# Reading a nanobody interface, mutation by mutation

The target is a STAS/SEC14 domain-containing protein from Hymenobacter: MADLLYPTDESLYFHNELASVIEHPAKFVRIEWQIVPVRSSEFRMVYEQVLALLKNKGYTKVLTDHRSMPPILPEDKEWLARCWAPRAVHEGGYKRCAVVQTQDSANYLYTKHITHAINHLALEVGQFEDQQAAVRWLCCA

The starting binder is a nanobody: QLQLVESGGGLVQAGGSMRLSCAASRNIASYSVGWHRQAPGKQRELVAKIKDERRVYADSVKGRFTISRDNTKNTVYLQMNSLKVEDTAVYYCAAKQKYEPETYWGQGTQVTVSS

The site spans target strands carrying Glu10, Leu12, Ile22, Arg30 and Glu32, loops carrying Asp9, Gln34, Arg67 and Ser68, and a helix carrying Gln131. All structures and binding effects here are computed predictions, not measurements.

Each candidate mutates the running best, initially the starting nanobody. Numbering is sequential along each chain and follows no antibody scheme.

## Candidate 1

In the binder, CDR2's Asp52 has no stable contact, while CDR3's Lys98 sits near target Arg67. Are Asp52Glu and Lys98Gln likely to strengthen binding?

Yes, the prediction improves, and this becomes the running best. Glu52 grazes target Tyr6, and Gln98 rests against target Ser68. Removing a positive charge beside an arginine may help, but neither mutation is tested alone.

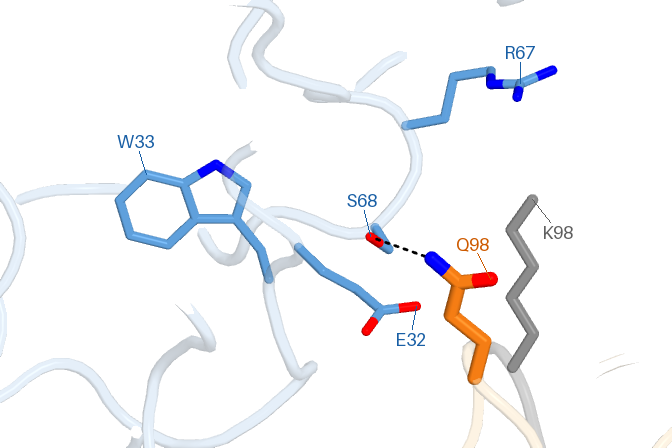
Lys98Gln near target Arg67 and Ser68, with the old side chain gray, the new one orange and target residues blue. Dashes in these pictures mark polar contacts in a single prediction; some don't hold up in repeat predictions, and the text doesn't count them.

## Candidate 2

In CDR2, Arg54 salt-bridges target Glu10, Val56 nestles against target Glu10, Leu12 and Ile22, and Tyr57 pairs its backbone with target Glu10 and Leu12. After Arg54Gly, Val56Ile and Tyr57Phe, does binding go down?

Yes, predicted binding falls sharply. No reliable bound arrangement emerges, so contacts cannot explain the loss. Glycine may both remove an anchor and loosen the backbone.

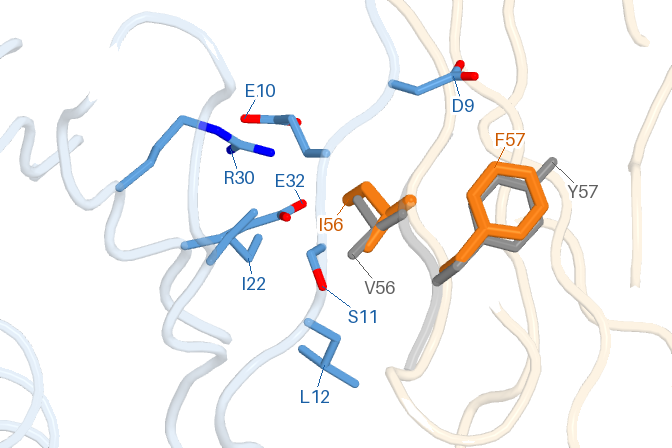
Val56Ile and Tyr57Phe with target Asp9, Glu10, Leu12 and Ile22.

## Candidate 3

Binder Lys49 hydrogen-bonds to target Ser20 and salt-bridges target Glu32, while Arg54 and Val56 both meet target Glu10. What do Lys49Glu, Arg54Gln and Val56Arg do to binding?

They greatly weaken predicted binding, and the nanobody's placement becomes uncertain. Plausibly, Glu49 repels target Glu32 and Arg56 pushes charge into a hydrophobic patch, though the effects cannot be separated.

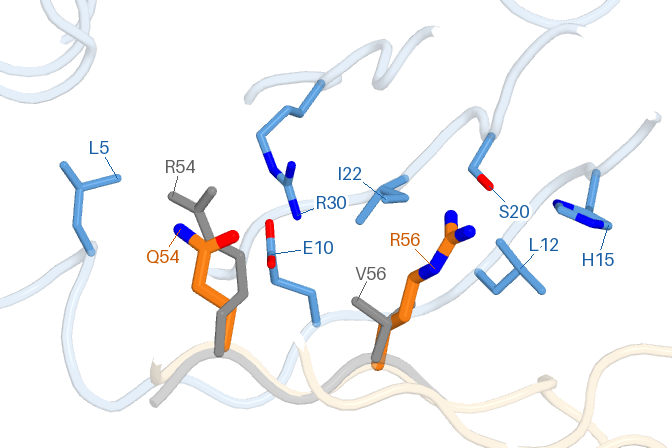
Arg54Gln and Val56Arg, overlaid on the earlier pose, with target Glu10, Leu12, Ile22 and Arg30.

## Candidate 4

Besides pairing backbones, binder Tyr57 leans on target Asp9. With Tyr57Gln, would the binder hold on more firmly?

No, it is expected to hold less firmly. Gln57 keeps only the backbone bond to target Leu12. Binder Arg55 loses its bonds to target Asp9 and Glu10, although Lys62 gains one to target Asp9's backbone. The aromatic ring may steady this whole stretch.

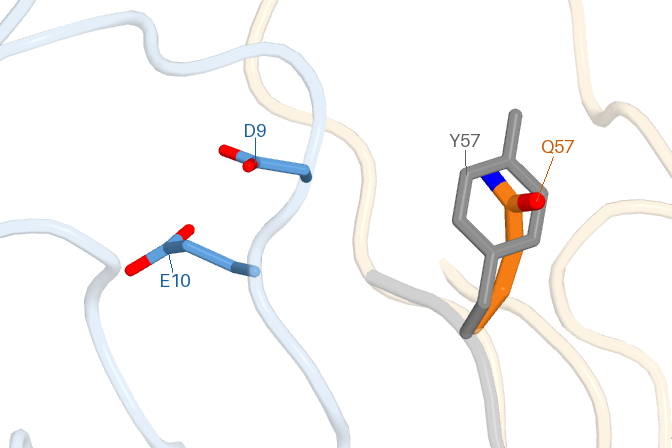
Tyr57Gln beside target Asp9 and Glu10.

## Candidate 5

Binder Arg55 salt-bridges target Asp9 and pairs backbones with target Glu10, while CDR3's Lys96 lies against target Gln34. Are Arg55Gln and Lys96Val bad news for binding?

Yes, modelled binding suffers badly. Gln55 makes no lasting contact, Val96 only brushes target Gln34, and binder Arg54 and Tyr57 also lose contacts. The lost salt bridge may have helped align the backbones.

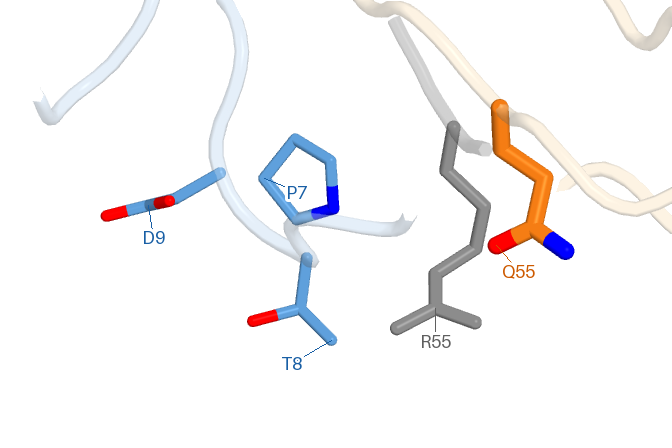
Arg55Gln with target Pro7, Thr8 and Asp9.

## Candidate 6

Binder Arg54 bridges to target Glu10 and hydrogen-bonds to target Gln131, but lies against the target's like-charged Arg30. How does Arg54Trp affect the favorability of binding?

It drops steeply in the prediction. Trp54 touches the same partners and hydrogen-bonds to target Leu5's backbone, while binder Tyr99 leaves target Ser68. In this setting, ring packing apparently cannot replace the salt bridge.

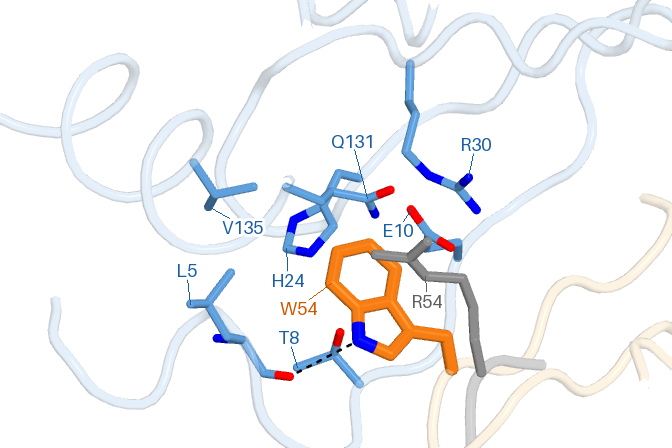
Arg54Trp among target Leu5, Glu10, Arg30 and Gln131.

## Candidate 7

Binder Arg54 reaches target Glu10, Arg30 and Gln131, and Lys96 reaches target Gln34. Are Arg54Thr and Lys96Ala likely to strengthen binding?

No, they are predicted to weaken it. Thr54 only skims target Thr8, Glu10 and Arg30, and Ala96 has no consistent partner. These shorter side chains seem to give up contacts without supplying replacements.

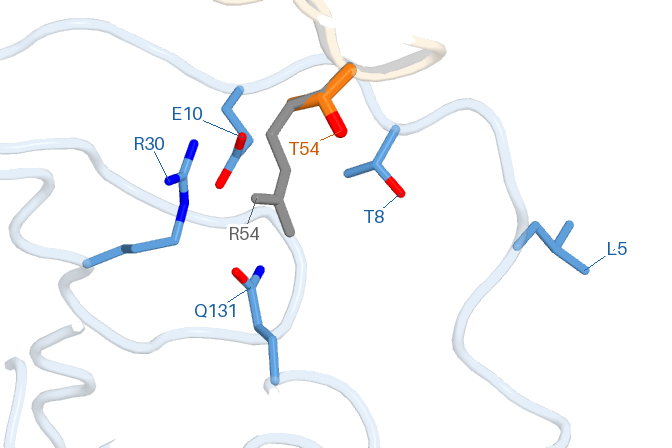
Arg54Thr with target Thr8, Glu10, Arg30 and Gln131.

## Candidate 8

Binder Val56 sits against the target's hydrophobic Leu12 and Ile22, while CDR3's Pro101 grazes target Ile35. After Val56Thr and Pro101Ser, does binding go down?

Yes, computed binding goes far down, and no dependable complex emerges. Threonine resembles valine in shape, so burying its hydroxyl could be the cost. Losing proline's rigidity could also contribute.

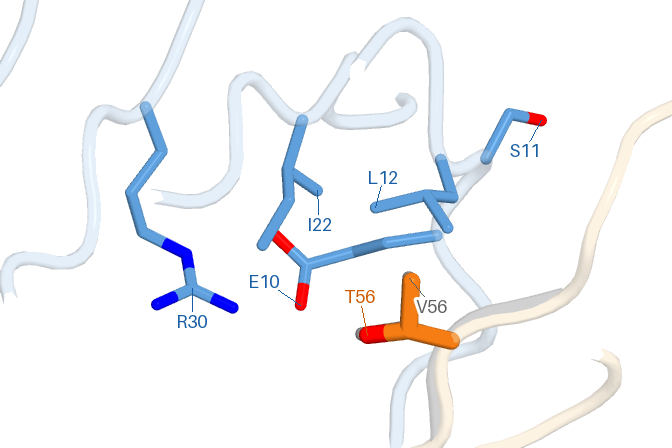
Val56Thr, overlaid on the earlier pose, with target Glu10, Leu12 and Ile22.

## Candidate 9

Binder Lys96 touches target Gln34 without a hydrogen bond. What does Lys96Ser do to binding?

It strengthens predicted binding, and Ser96 joins Glu52 and Gln98 in the running best. Serine hydrogen-bonds to target Gln34, although binder Tyr99 loses its packing against target Ser68. A compact polar group may suit the amide better than a long, flexible lysine.

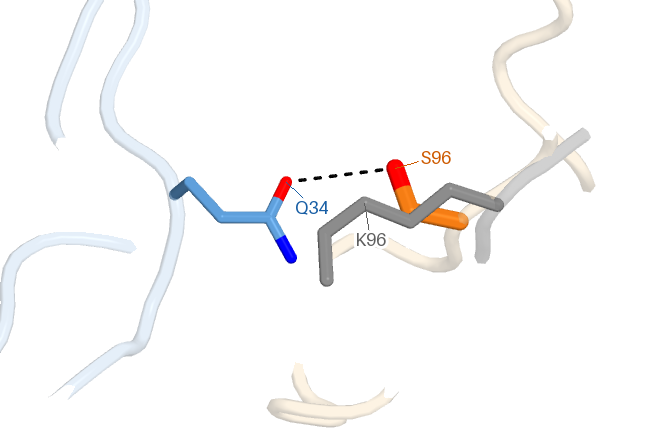
Lys96Ser beside target Gln34.

## Candidate 10

Binder Ser96 now hydrogen-bonds to target Gln34. With Ser96Arg, would the binder hold on more firmly?

No, the modelled hold is less firm, so serine stays. Arg96 both bonds to and lies against target Gln34, and binder Tyr99 regains target Ser68. These added contacts do not explain the decline, though immobilizing a long side chain may carry a cost.

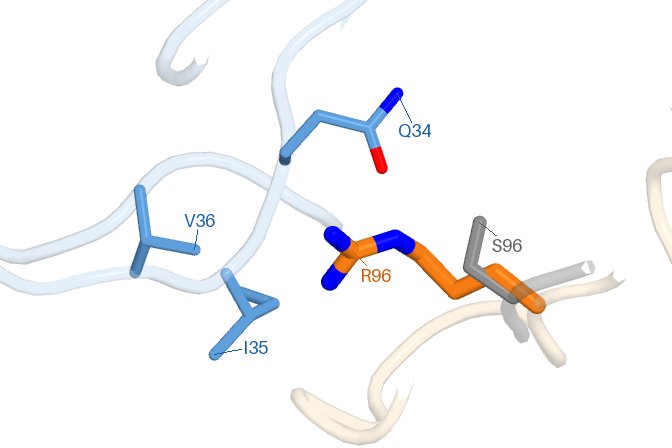
Ser96Arg with target Gln34, Ile35 and Val36.

## Candidate 11

Binder Arg54 sits by the target's negative Glu10 and positive Arg30. Is Arg54Glu bad news for binding?

Yes, predicted binding suffers severely, with no trustworthy placement of the nanobody. Reversing the charge probably turns attraction to target Glu10 into repulsion.

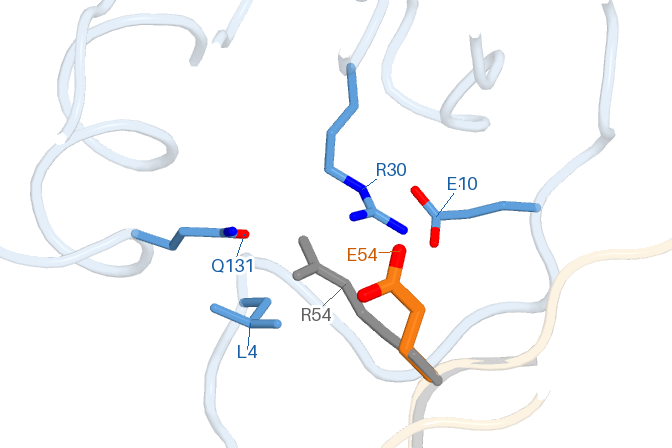
Arg54Glu, overlaid on the earlier pose, with target Glu10, Arg30 and Gln131.

## Candidate 12

Binder Arg54 bridges to target Glu10. In CDR3, Gln97 brushes target Gln34, and Gln98 skims target Ile35, Asp65, Arg67 and Ser68. How do Arg54Trp, Gln97Tyr and Gln98Ile affect the favorability of binding?

Its computed value goes down. Trp54 spreads across target Glu10, His24, Phe28, Arg30 and Val135, Ile98 settles against target Arg67 and Ser68, and Tyr97 finds no stable partner. The added packing may not repay the lost polar bonds.

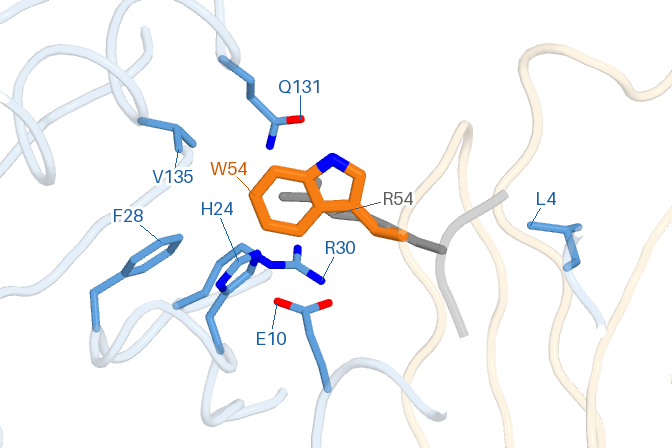
Arg54Trp among target Glu10, His24, Phe28, Arg30 and Val135.

## Candidate 13

Binder Tyr31, in CDR1, has no lasting contact, whereas Arg54 bonds to target Glu10 and Gln131, and Ser96 to target Gln34. Are Tyr31Asp, Arg54Trp and Ser96Arg likely to strengthen binding?

No, the prediction is roughly neutral, and the running best stands. Trp54 and Arg96 hydrogen-bond to target Gln131 and Gln34, respectively, while Asp31 remains unengaged. Binder Lys51, Glu52 and Lys62 gain bonds to target Glu32, Gln131 and Asp9, respectively, perhaps offsetting the lost salt bridge.

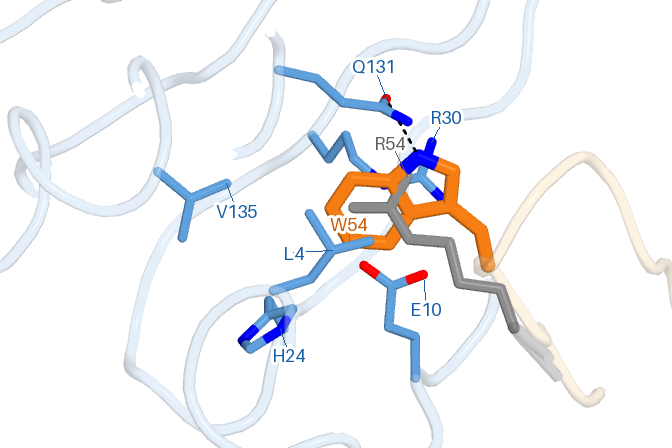
Arg54Trp with target Leu4, Glu10, Arg30 and Gln131.

## Candidate 14

In CDR2, Lys49 bonds to target Ser20 and Glu32, Glu53 has no regular partner, and Val56 covers target Glu10, Leu12 and Ile22. After Lys49Arg, Glu53Met and Val56Ala, does binding go down?

Yes, it is predicted to fall. Arg49 keeps the salt bridge but loses target Ser20 and approaches target Arg30. Met53 meets target Tyr6, Ala56 no longer reaches target Ile22, and binder Arg54 loses its salt bridge. Charge repulsion and an underfilled hydrophobic patch are plausible causes.

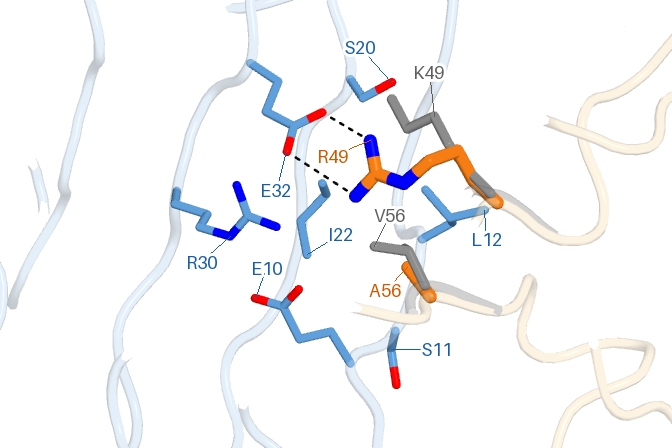
Val56Ala and Lys49Arg with target Leu12, Ser20, Ile22, Arg30 and Glu32.

## Candidate 15

Binder Arg54 engages target Glu10, Arg30 and Gln131, while Ser96 bonds to target Gln34. What do Arg54Trp and Ser96Arg do to binding?

They weaken modelled binding greatly. Arg96 keeps the bond to target Gln34. Trp54 lies against target Leu5, Glu10, His24, Arg30 and Gln131 without polar bonds, which may be the cost. Candidate 13 differs only by Tyr31Asp, suggesting that mutation helps indirectly.

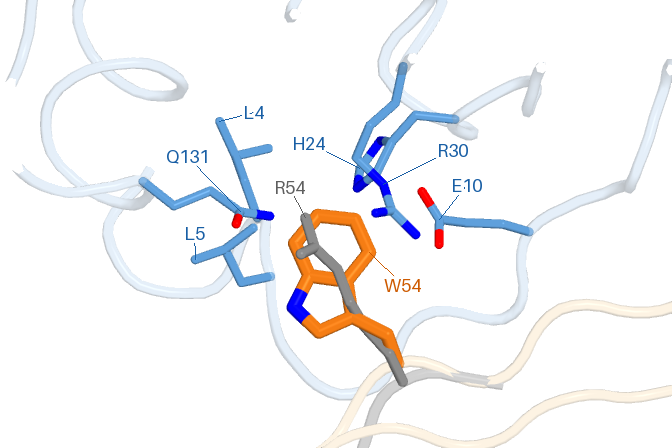
Arg54Trp among target Leu5, Glu10, His24, Arg30 and Gln131.

## Candidate 16

Binder Arg54 pairs with target Glu10, and CDR2's Ala58 scarcely reaches target Leu12. With Arg54Glu and Ala58Leu, would the binder hold on more firmly?

No, it is expected to hold far less firmly. Glu54 bonds to target Arg30 and Gln131, but repulsion from target Glu10 and Glu32 probably outweighs this. Leu58, despite its size, still only grazes target Leu12.

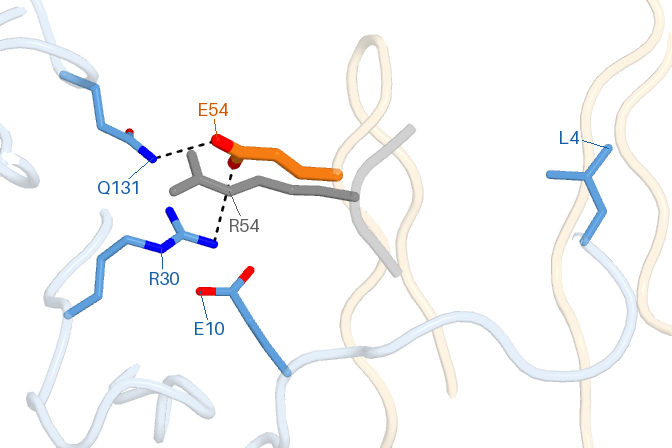
Arg54Glu with target Glu10, Arg30 and Gln131.

## Candidate 17

Binder Arg54 bonds to target Glu10 and Gln131, Ala58 brushes target Leu12, and Ser96 bonds to target Gln34. Are Arg54Trp, Ala58Val and Ser96Arg bad news for binding?

No, predicted binding rises, and all three enter the running best. Val58 presses against target Leu12, which binder Leu46 releases. Trp54 covers target Glu10, His24 and Arg30 and, along with binder Glu52, hydrogen-bonds to target Gln131. Arg96 bonds to target Gln34.

Only Ala58Val separates this from candidate 15, so it accounts for that difference. Valine may seat CDR2 in a way that suits the tryptophan.

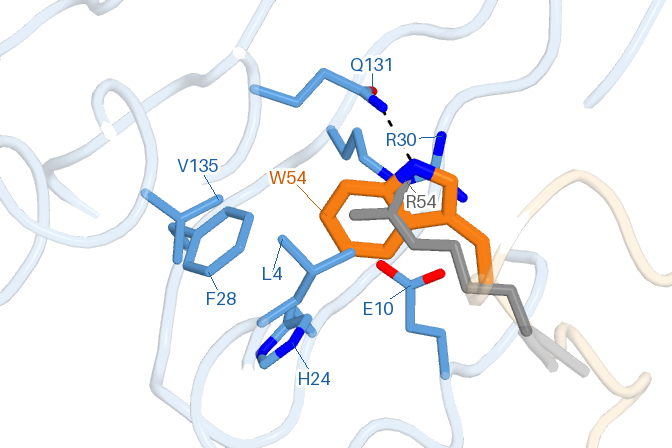
Arg54Trp with target Glu10, His24, Arg30 and Gln131.

## Candidate 18

Binder Trp54 contacts target Glu10, His24, Arg30 and Gln131, while Arg96 hydrogen-bonds to target Gln34. How do Trp54Arg and Arg96Lys affect the favorability of binding?

It falls sharply in the prediction, so neither is kept. Arg54 restores the bridge to target Glu10 but misses target His24. Lys96 touches target Gln34 without bonding, and binder Glu52 loses its bond to target Gln131. The preferred residue at position 54 may depend on its neighbors, though the change at 96 could share the blame.

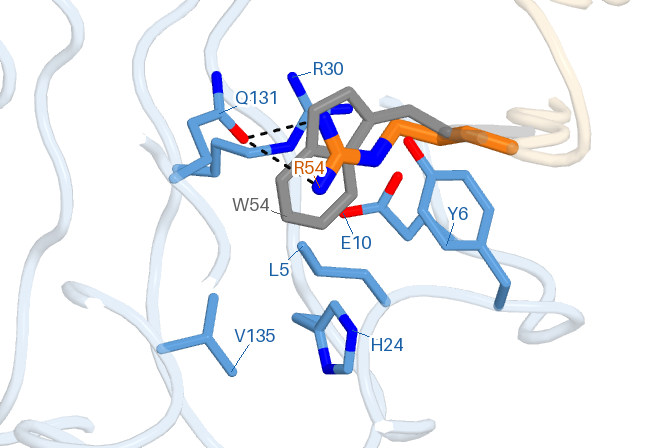
Trp54Arg among target Glu10, His24, Arg30 and Gln131.

## What this target wants from a binder

The overall best is candidate 17, predicted to bind far better than the start, from which it differs by Asp52Glu, Arg54Trp, Ala58Val, Lys96Arg and Lys98Gln.

Its sequence is: QLQLVESGGGLVQAGGSMRLSCAASRNIASYSVGWHRQAPGKQRELVAKIKEEWRVYVDSVKGRFTISRDNTKNTVYLQMNSLKVEDTAVYYCAARQQYEPETYWGQGTQVTVSS

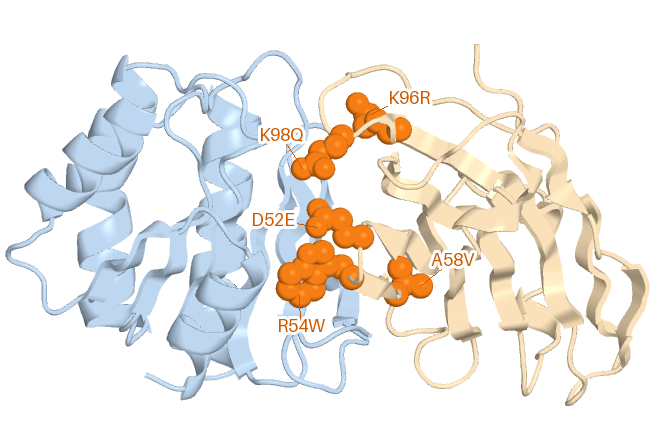
The final complex, with the target pale blue, the binder pale orange and side chains that differ from the start as orange spheres.

The predictions favor an interface carried by CDR2, with binder Arg55 and Tyr57 pairing their backbones along the target's Glu10 to Leu12 strand and offering a positive charge and an aromatic ring to target Asp9. Compact hydrophobic valines at binder positions 56 and 58 cover the target's Leu12 and Ile22 patch. Binder Lys49 and Lys51 complement target Glu32, while binder Glu52 reaches target Arg67 and Gln131.

At binder position 54, they favor arginine bridging to target Glu10, or tryptophan when accompanied by Val58 and Arg96. Position 96 does best with a hydrogen bond to target Gln34, from serine in the Arg54 background or arginine in the final combination.

They disfavor an acidic residue at 54 and glutamine at 57. With less certainty, since these changes come in combinations, they also argue against shortening 54, neutralizing 55, reversing the charge at 49, or making 56 polar or smaller.